Student: What chemical problem does this site pose for a binder?

Tutor: The target is nitrogen regulatory protein P-II from Sediminispirochaeta. The site is largely helical and mixes greasy side chains with acidic ones, so a binder has to cover hydrocarbon without leaving charged groups stranded. All structures and binding effects here are computer predictions, not measurements.

Student: The target sequence is: MYYMILEVADSDLKEDIFLALQSIGITHASTFDGQDISGALSDELNLFSGFFRGDKIERGELMVITAQVRTREQVRDLLTNLREAEIDIDRQDIINLTLIPAVMTFSSHHGFFEEGDS

The starting nanobody is: QVQLQESGGGLVQAGGSLRLSCAAAGRDFSKLSMGWFRQAPGKEREFVGTMAAKSSRKYYADSVKGRFIISRDNAKNTVYLQMNSLKPEDTAVYYCAAWEDFWLLNEEQYYWGQGTQVTVSS

Backbone model:
């Protein structure tokens, strides 16, 4: 079992990401909004005085999706499905994905999973 | 209220093709995600494929990739499922679905059609 953290920097991809998750059978996921602080800090340093005067620079809005996944292959399938949908996940640097091995997971849908059972 | 009506189901031989249509009535559907699901006897309803409302990108279940093609005609408020290289395991009732909130993965929130039977004989 793994804990997936998926960061999406393009708000226009929100729908596509959820449909891609559905296509690989992930139906229990959590989302929350965030910001890429690196982008926000860079904007303040480079455009120190002009931030709110019509030269608005879009902040690094970020959607974070978390889910329990069973296998690395599920995650490879997700990335494959996004590429097949012609999303250029490799060039745009708009998607970051991290898998964290879980020692134990619990949910009402699958019960307990422990290291060594997966 | 949204009304969905599937058509185009029937009996076809393995290796054959069939095109399903789903016409939507009621609201402006340009902002809705739409997709196809199916349910074989004794099995749970499963995802087949969908098309994103904004991007028009398409996503498919592994079992149908390369064989099924989704398309959408917003002027007619209609979504299509072109099914090629059909196999006996594709036999199911096919349902059209639409949803207003693409954040929702809860199928209970979807608008559902009545279904159309597809039977693939060997």
């Amino acid at each position: 079992m793994y804990y997936m953290i998926l960061e999406v920097a393009d708000s226009d991809l929100k729908e596509d990401i959820f449909l891609a998750l559905q296509s690989i059978g992930i139906t229990h996921a959590s989302t929350f909004d965030g910001q890429d602080i690196s982008g926000a800090l860079s904007d303040e340093l480079n455009l120190f005085s002009g931030f709110f005067r019509g030269d608005k620079i879009e902040r690094g809005e970020l959607m974070v999706i978390t889910a329990q996944v069973r296998t690395r292959e599920q995650v490879r399938d997700l990335l494959t499905n996004l590429r097949e949908a012609e999303i250029d996940i490799d060039r745009q640097d708009i998607i970051n994905l991290t898998l964290i091995p879980a020692v134990m997971t619990f949910s009402s849908h699958h019960g307990f999973f422990e290291e060594g059972d997966s | 209220q949204v009304q969905l009506q599937e058509s185009g189901g029937g009996l076809v031989q393995a290796g054959g093709s069939l095109r399903l249509s789903c016409a939507a009535a009621g609201r402006d559907f340009s902002k809705l995600s739409m997709g196809w699901f199916r349910q074989a006897p004794g099995k749970e309803r499963e995802f087949v494929g969908t098309m994103a409302a904004k991007s028009s990108r398409k996503y498919y279940a592994d079992s149908v990739k390369g064989r099924f093609i989704i398309s959408r005609d917003n002027a007619k408020n209609t979504v299509y499922l072109q099914m090629n290289s059909l196999k006996p395991e594709d036999t199911a009732v096919y349902y059209c679905a639409a949803w207003e909130d693409f954040w929702l993965l809860n199928e209970e929130q979807y608008y559902w059609g009545q279904g159309t039977q597809v039977t693939v004989s060997s």

Numbering runs sequentially along each chain, not by an antibody scheme. How do the two meet?

Tutor: The binder's CDR1 and CDR2 loops face the target's E15 and D16, while CDR2 and CDR3 both touch its L19. The framework reaches the target's Q22, S23, N81 and E84.

Student: The first trial puts R57Y in the binder's CDR2 and F102W in CDR3. What happens?

Tutor: The modelled interface deteriorates sharply, leaving no reliable pose. R57 forms a salt bridge to the target's D16, hydrogen-bonds to its A85 backbone and lies against its I87, whereas F102 has no stable contact. Losing the charge may matter, but the replacements cannot be separated.

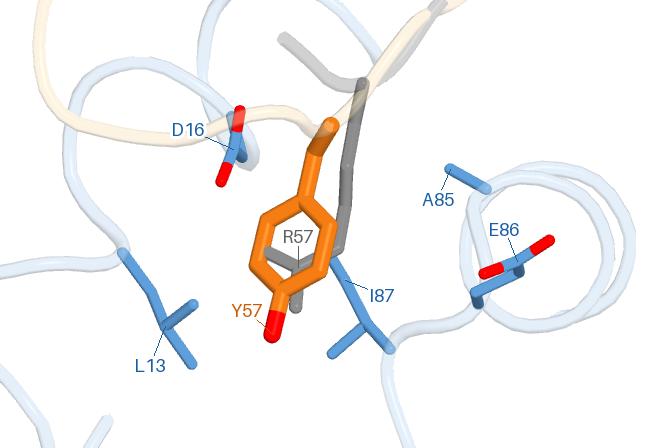
R57Y near the target's D16, A85 and I87, with the old side chain gray, the new one orange and target residues blue. Here and below, any dashes link polar atoms that lie close in one sampled model; only those that persist from model to model count as bonds in the text.

Student: What about W99I in CDR3?

Tutor: It scores above the starting design and becomes the current lead. Tryptophan touches the target's L19; isoleucine has no lasting contact, but the binder's F102 now meets L19. The smaller side chain may let the loop settle differently.

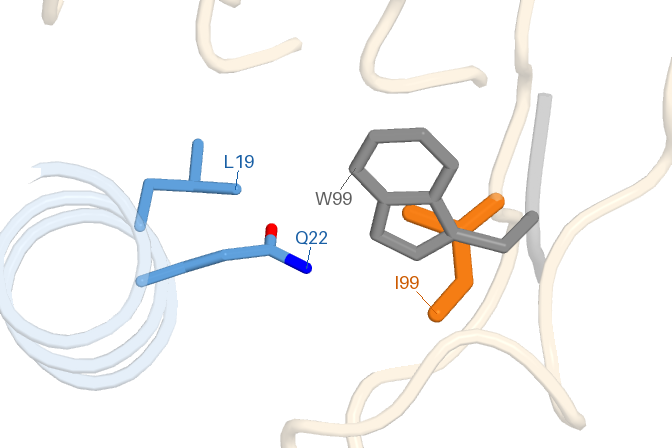
W99I with the target's L19 and Q22.

Student: And S33H in CDR1?

Tutor: This is predicted to be harmful. Serine hydrogen-bonds to the target's E15, while histidine merely rests against it. The binder's A52 and A53 also lose E15, and its K54 loses a salt bridge to the target's D12, suggesting that the ring displaces CDR2.

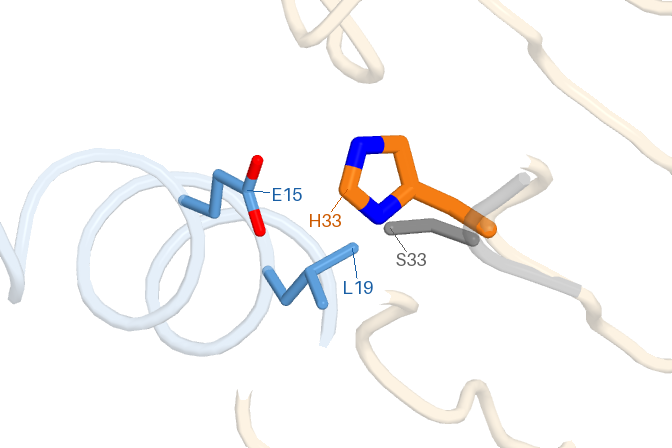
S33H with the target's E15 and L19.

Student: How do A52L and Y59F fare together in CDR2?

Tutor: They score far below the current lead, with no dependable pose. A52 sits against the target's E15, and Y59 hydrogen-bonds to its D16 while covering L19, A20 and A85. Either added bulk or the missing hydroxyl could be responsible.

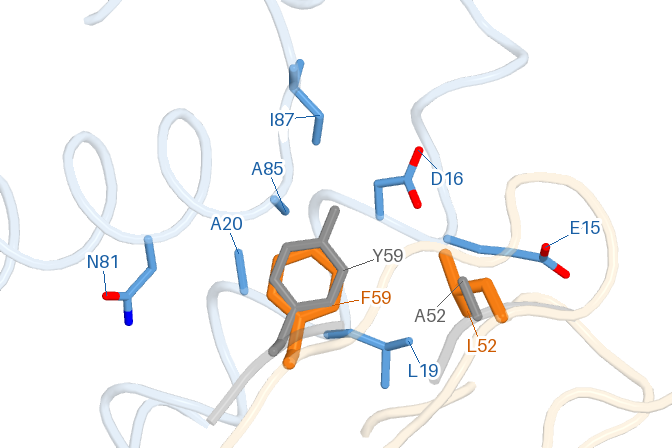
A52L and Y59F near the target's E15, D16, L19 and A20.

Student: What does Y110L do in CDR3?

Tutor: The modelled interface deteriorates. Tyrosine touches and hydrogen-bonds to the target's Q22, whereas the shorter, nonpolar leucine keeps no consistent contact. A new contact from the binder's W103 to the target's K14 apparently does not compensate.

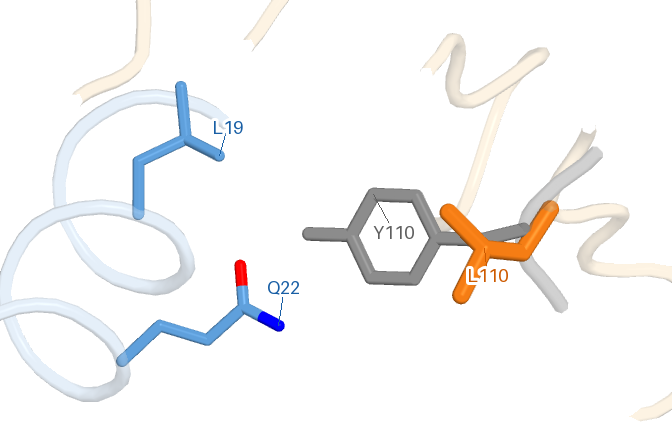
Y110L with the target's L19 and Q22.

Student: Suppose A52K places a positive charge beside the target's E15?

Tutor: It is predicted to be very harmful, and no credible pose emerges. Alanine's methyl group already touches E15, so there is probably no room for lysine, whatever its charge.

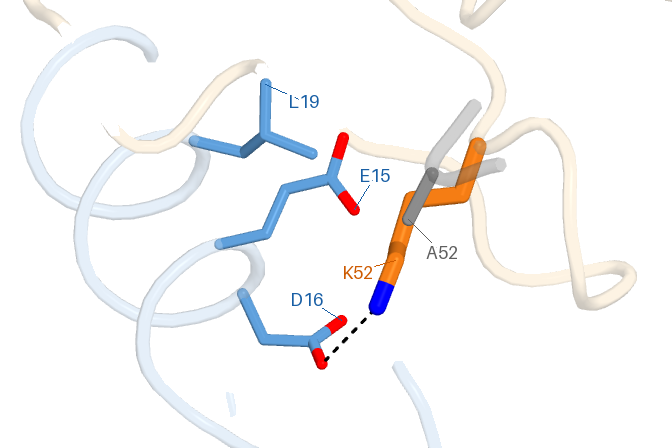
A52K with the target's E15, D16 and L19.

Student: What if Y59F is paired with D101V in CDR3?

Tutor: The modelled interface improves, and both enter the current lead. F59 gives up the hydrogen bond to the target's D16 but keeps its other contacts and adds N81. Unlike aspartate, V101 settles against the target's E15, plausibly because like charges no longer repel.

The binder's L104 gains the target's E15 and L19, and its S33 gains L19. Meanwhile its F102 leaves the target's F18 and L19, and its Y110 loses the bond to Q22. Neither replacement earns sole credit, though A52L now looks the likelier culprit in the earlier pair.

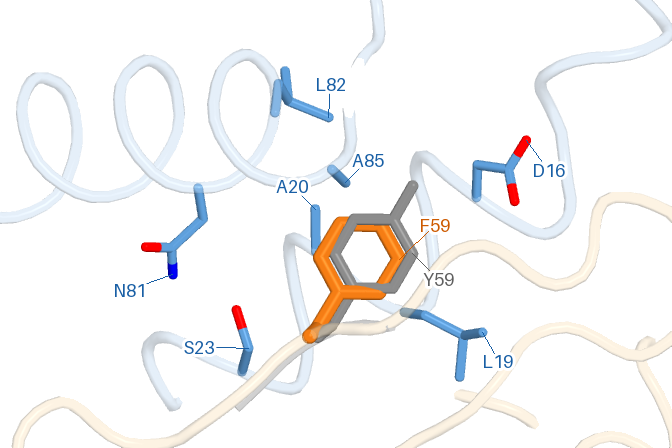
Y59F with the target's D16, L19, A20, N81 and A85.

Student: And A52W with E107A in CDR3?

Tutor: The pair scores far below the current lead and yields no trustworthy pose. E107 only grazes the target's Q22, while A52 is close against its E15. Crowding at 52 would fit the leucine and lysine results, though E107A may contribute.

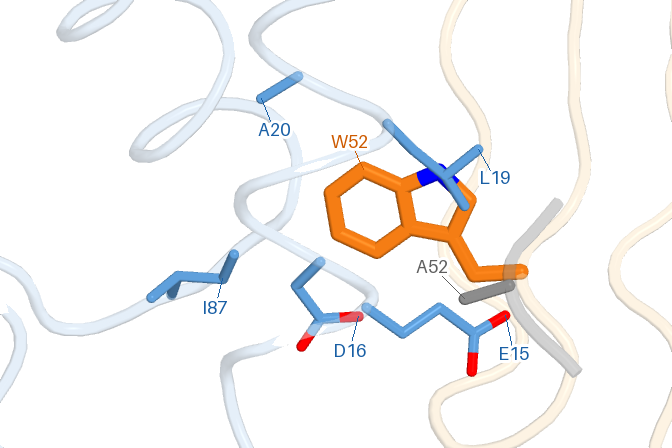
A52W with the target's E15, D16 and L19.

Student: How does T50I in CDR2 come out?

Tutor: It is predicted to be harmful. Both threonine and isoleucine touch the target's L19, so the contacts do not explain why.

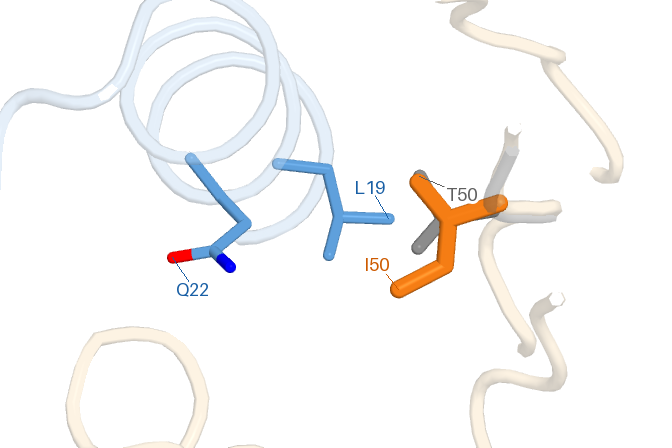
T50I with the target's L19 and Q22.

Student: What about S55N, also in CDR2?

Tutor: The modelled interface deteriorates markedly. Asparagine keeps serine's hydrogen bond to the target's D16, and the binder's Y110 regains its bond to Q22, but its R57 no longer lies snugly against D16. The larger amide may disturb that arginine, though the contacts hardly account for so large a drop.

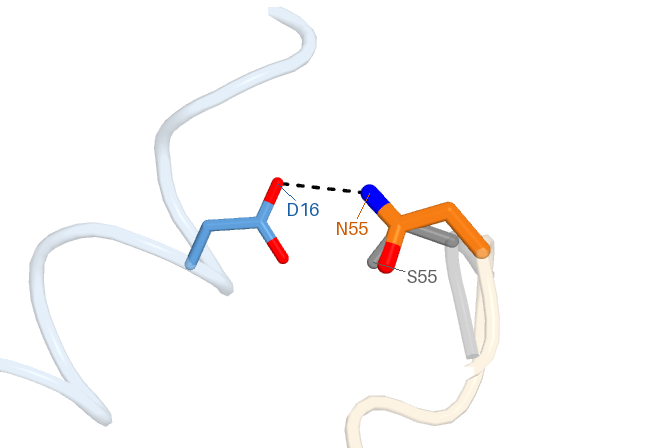
S55N with the target's D16.

Student: And L104I in CDR3?

Tutor: This is predicted to be helpful and joins the current lead. Isoleucine retains leucine's contacts with the target's E15, F18 and L19 and also reaches Q22. Branching nearer the backbone seems to suit this helix face.

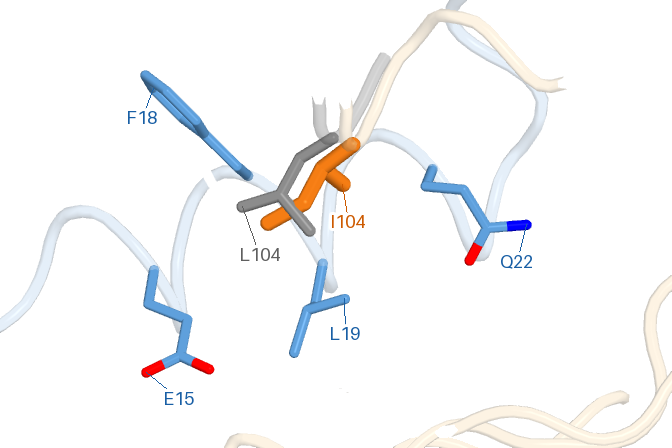
L104I with the target's E15, F18, L19 and Q22.

Student: What follows from F59L?

Tutor: It scores far below the current lead. Leucine keeps the target's L19, A20, N81 and A85 but misses D16. The target's Q22 gains the binder's F37 and E107 while losing its I104. A broad, flat ring probably spans this patch better.

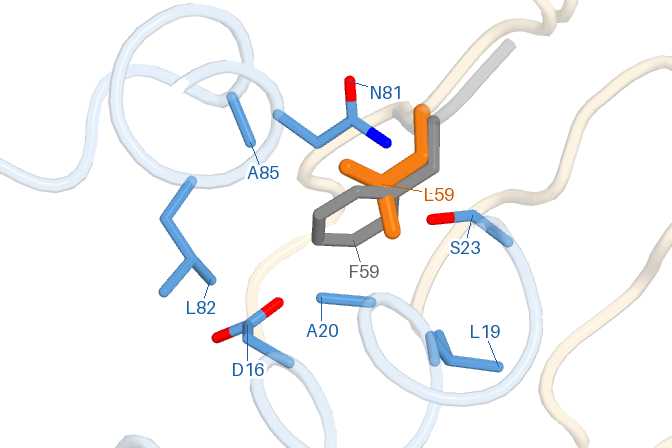
F59L with the target's D16, L19, A20, N81 and A85.

Student: How about S33A?

Tutor: The modelled interface deteriorates. Alanine still touches the target's L19 but cannot hydrogen-bond to E15. Histidine loses that bond too, which points to the value of serine's hydroxyl.

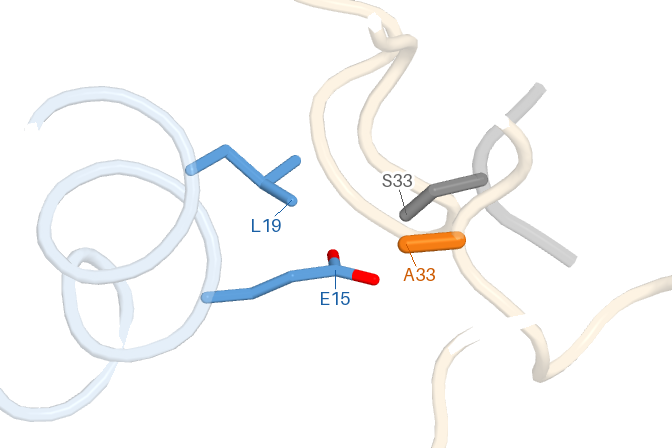
S33A with the target's E15 and L19.

Student: What happens with R57A plus L105H in CDR3?

Tutor: Together they are predicted to be harmful. Alanine loses arginine's salt bridge and hydrogen bond, only brushing the target's D16, A85 and I87. Histidine gives up leucine's hold on the target's L21 and Q22. Among other shifts, the binder's I104 slips off E15 and F18. Either replacement could be at fault.

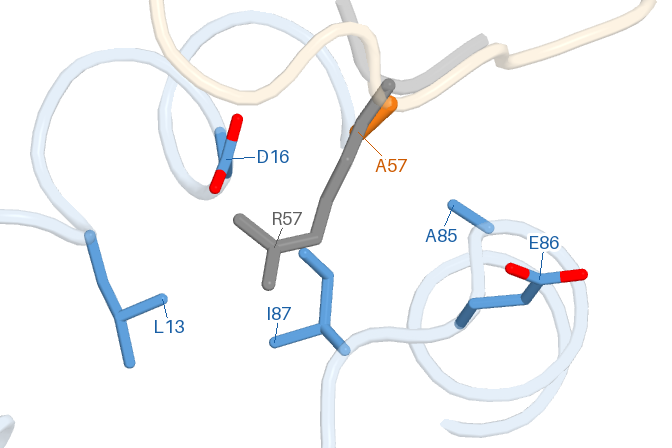
R57A with the target's D16, A85 and I87.

Student: And L105Q alone?

Tutor: It scores well below the current lead. Glutamine also lets go of the target's L21 and Q22. The binder's V101 loses E15 and its I104 loses E15 and F18, although W103 picks up F18. A nonpolar side chain at 105 may anchor the loop, though it is unclear why this drop exceeds that of the histidine pair.

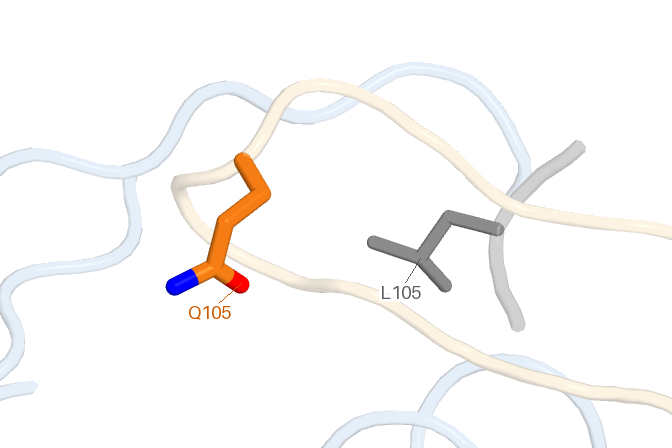
L105Q, with the old binder laid onto the new pose and no target residue near enough to draw.

Student: What does T50M do?

Tutor: The modelled interface deteriorates. Methionine still meets the target's L19, but the binder's I104 loses E15 and L19 and its F59 loses N81, even as Y110 recovers its bond to Q22. Since isoleucine also scores below threonine, this position may prefer something small or polar.

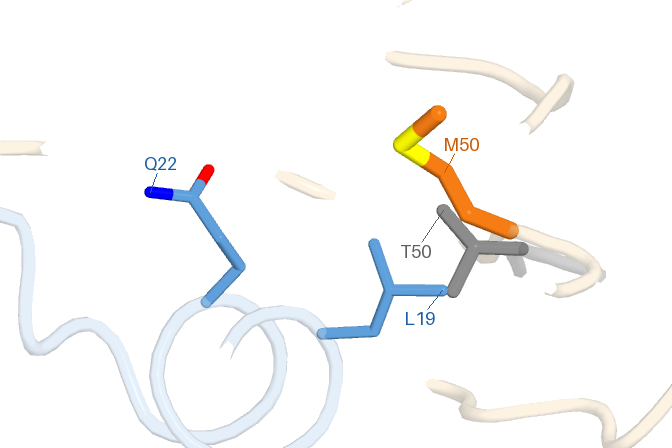
T50M with the target's L19 and Q22.

Student: And R57M?

Tutor: The replacement is predicted to be harmful. Methionine preserves the contacts with the target's D16, A85 and I87, but loses the salt bridge and the hydrogen bond to the A85 backbone. Arginine's charged tip therefore appears to add something that a long chain alone cannot.

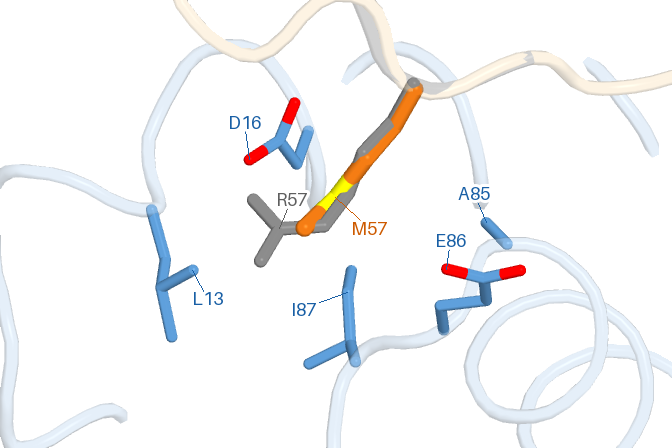
R57M with the target's D16, A85 and I87.

Student: Which design is best overall?

Tutor: The one carrying W99I, Y59F, D101V and L104I. It scores far above the starting design, and its interface is predicted with confidence.

Its sequence is: QVQLQESGGGLVQAGGSLRLSCAAAGRDFSKLSMGWFRQAPGKEREFVGTMAAKSSRKFYADSVKGRFIISRDNAKNTVYLQMNSLKPEDTAVYYCAAIEVFWILNEEQYYWGQGTQVTVSS

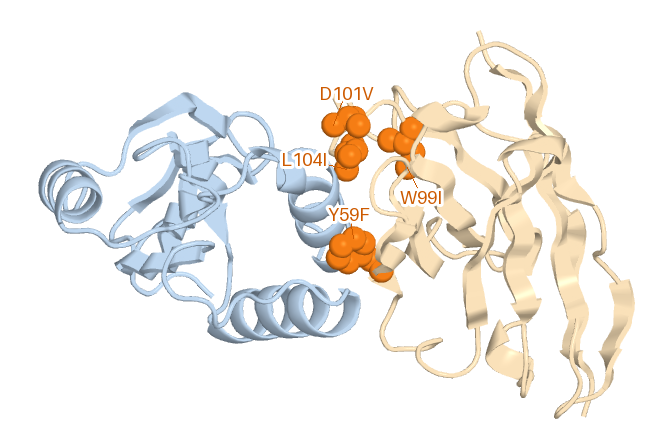
The whole final complex, with the target pale blue, the binder pale orange and side chains that differ from the start as orange spheres.

Student: So what does this target want from a binder?

Tutor: The predictions favor compact polar groups and a positive charge facing the target's acids. On the binder, that means serine at 33 for E15, and serine at 55 with arginine at 57 for D16. K54 and K65 pair with the target's D12 and E84, though neither is varied here.

For the greasy surface, they favor an aromatic ring at binder position 59 over the target's L19, A20 and A85, isoleucine at 104 against F18 and L19, and leucine at 105 against L21. Isoleucine is preferred to tryptophan at 99, and valine at 101 is favored at least alongside F59.

They argue against bulk at binder positions 33, 52 and 55, larger nonpolar replacements for T50, polar side chains at 105, leucine at 59 or 110, and removing the charge at 57.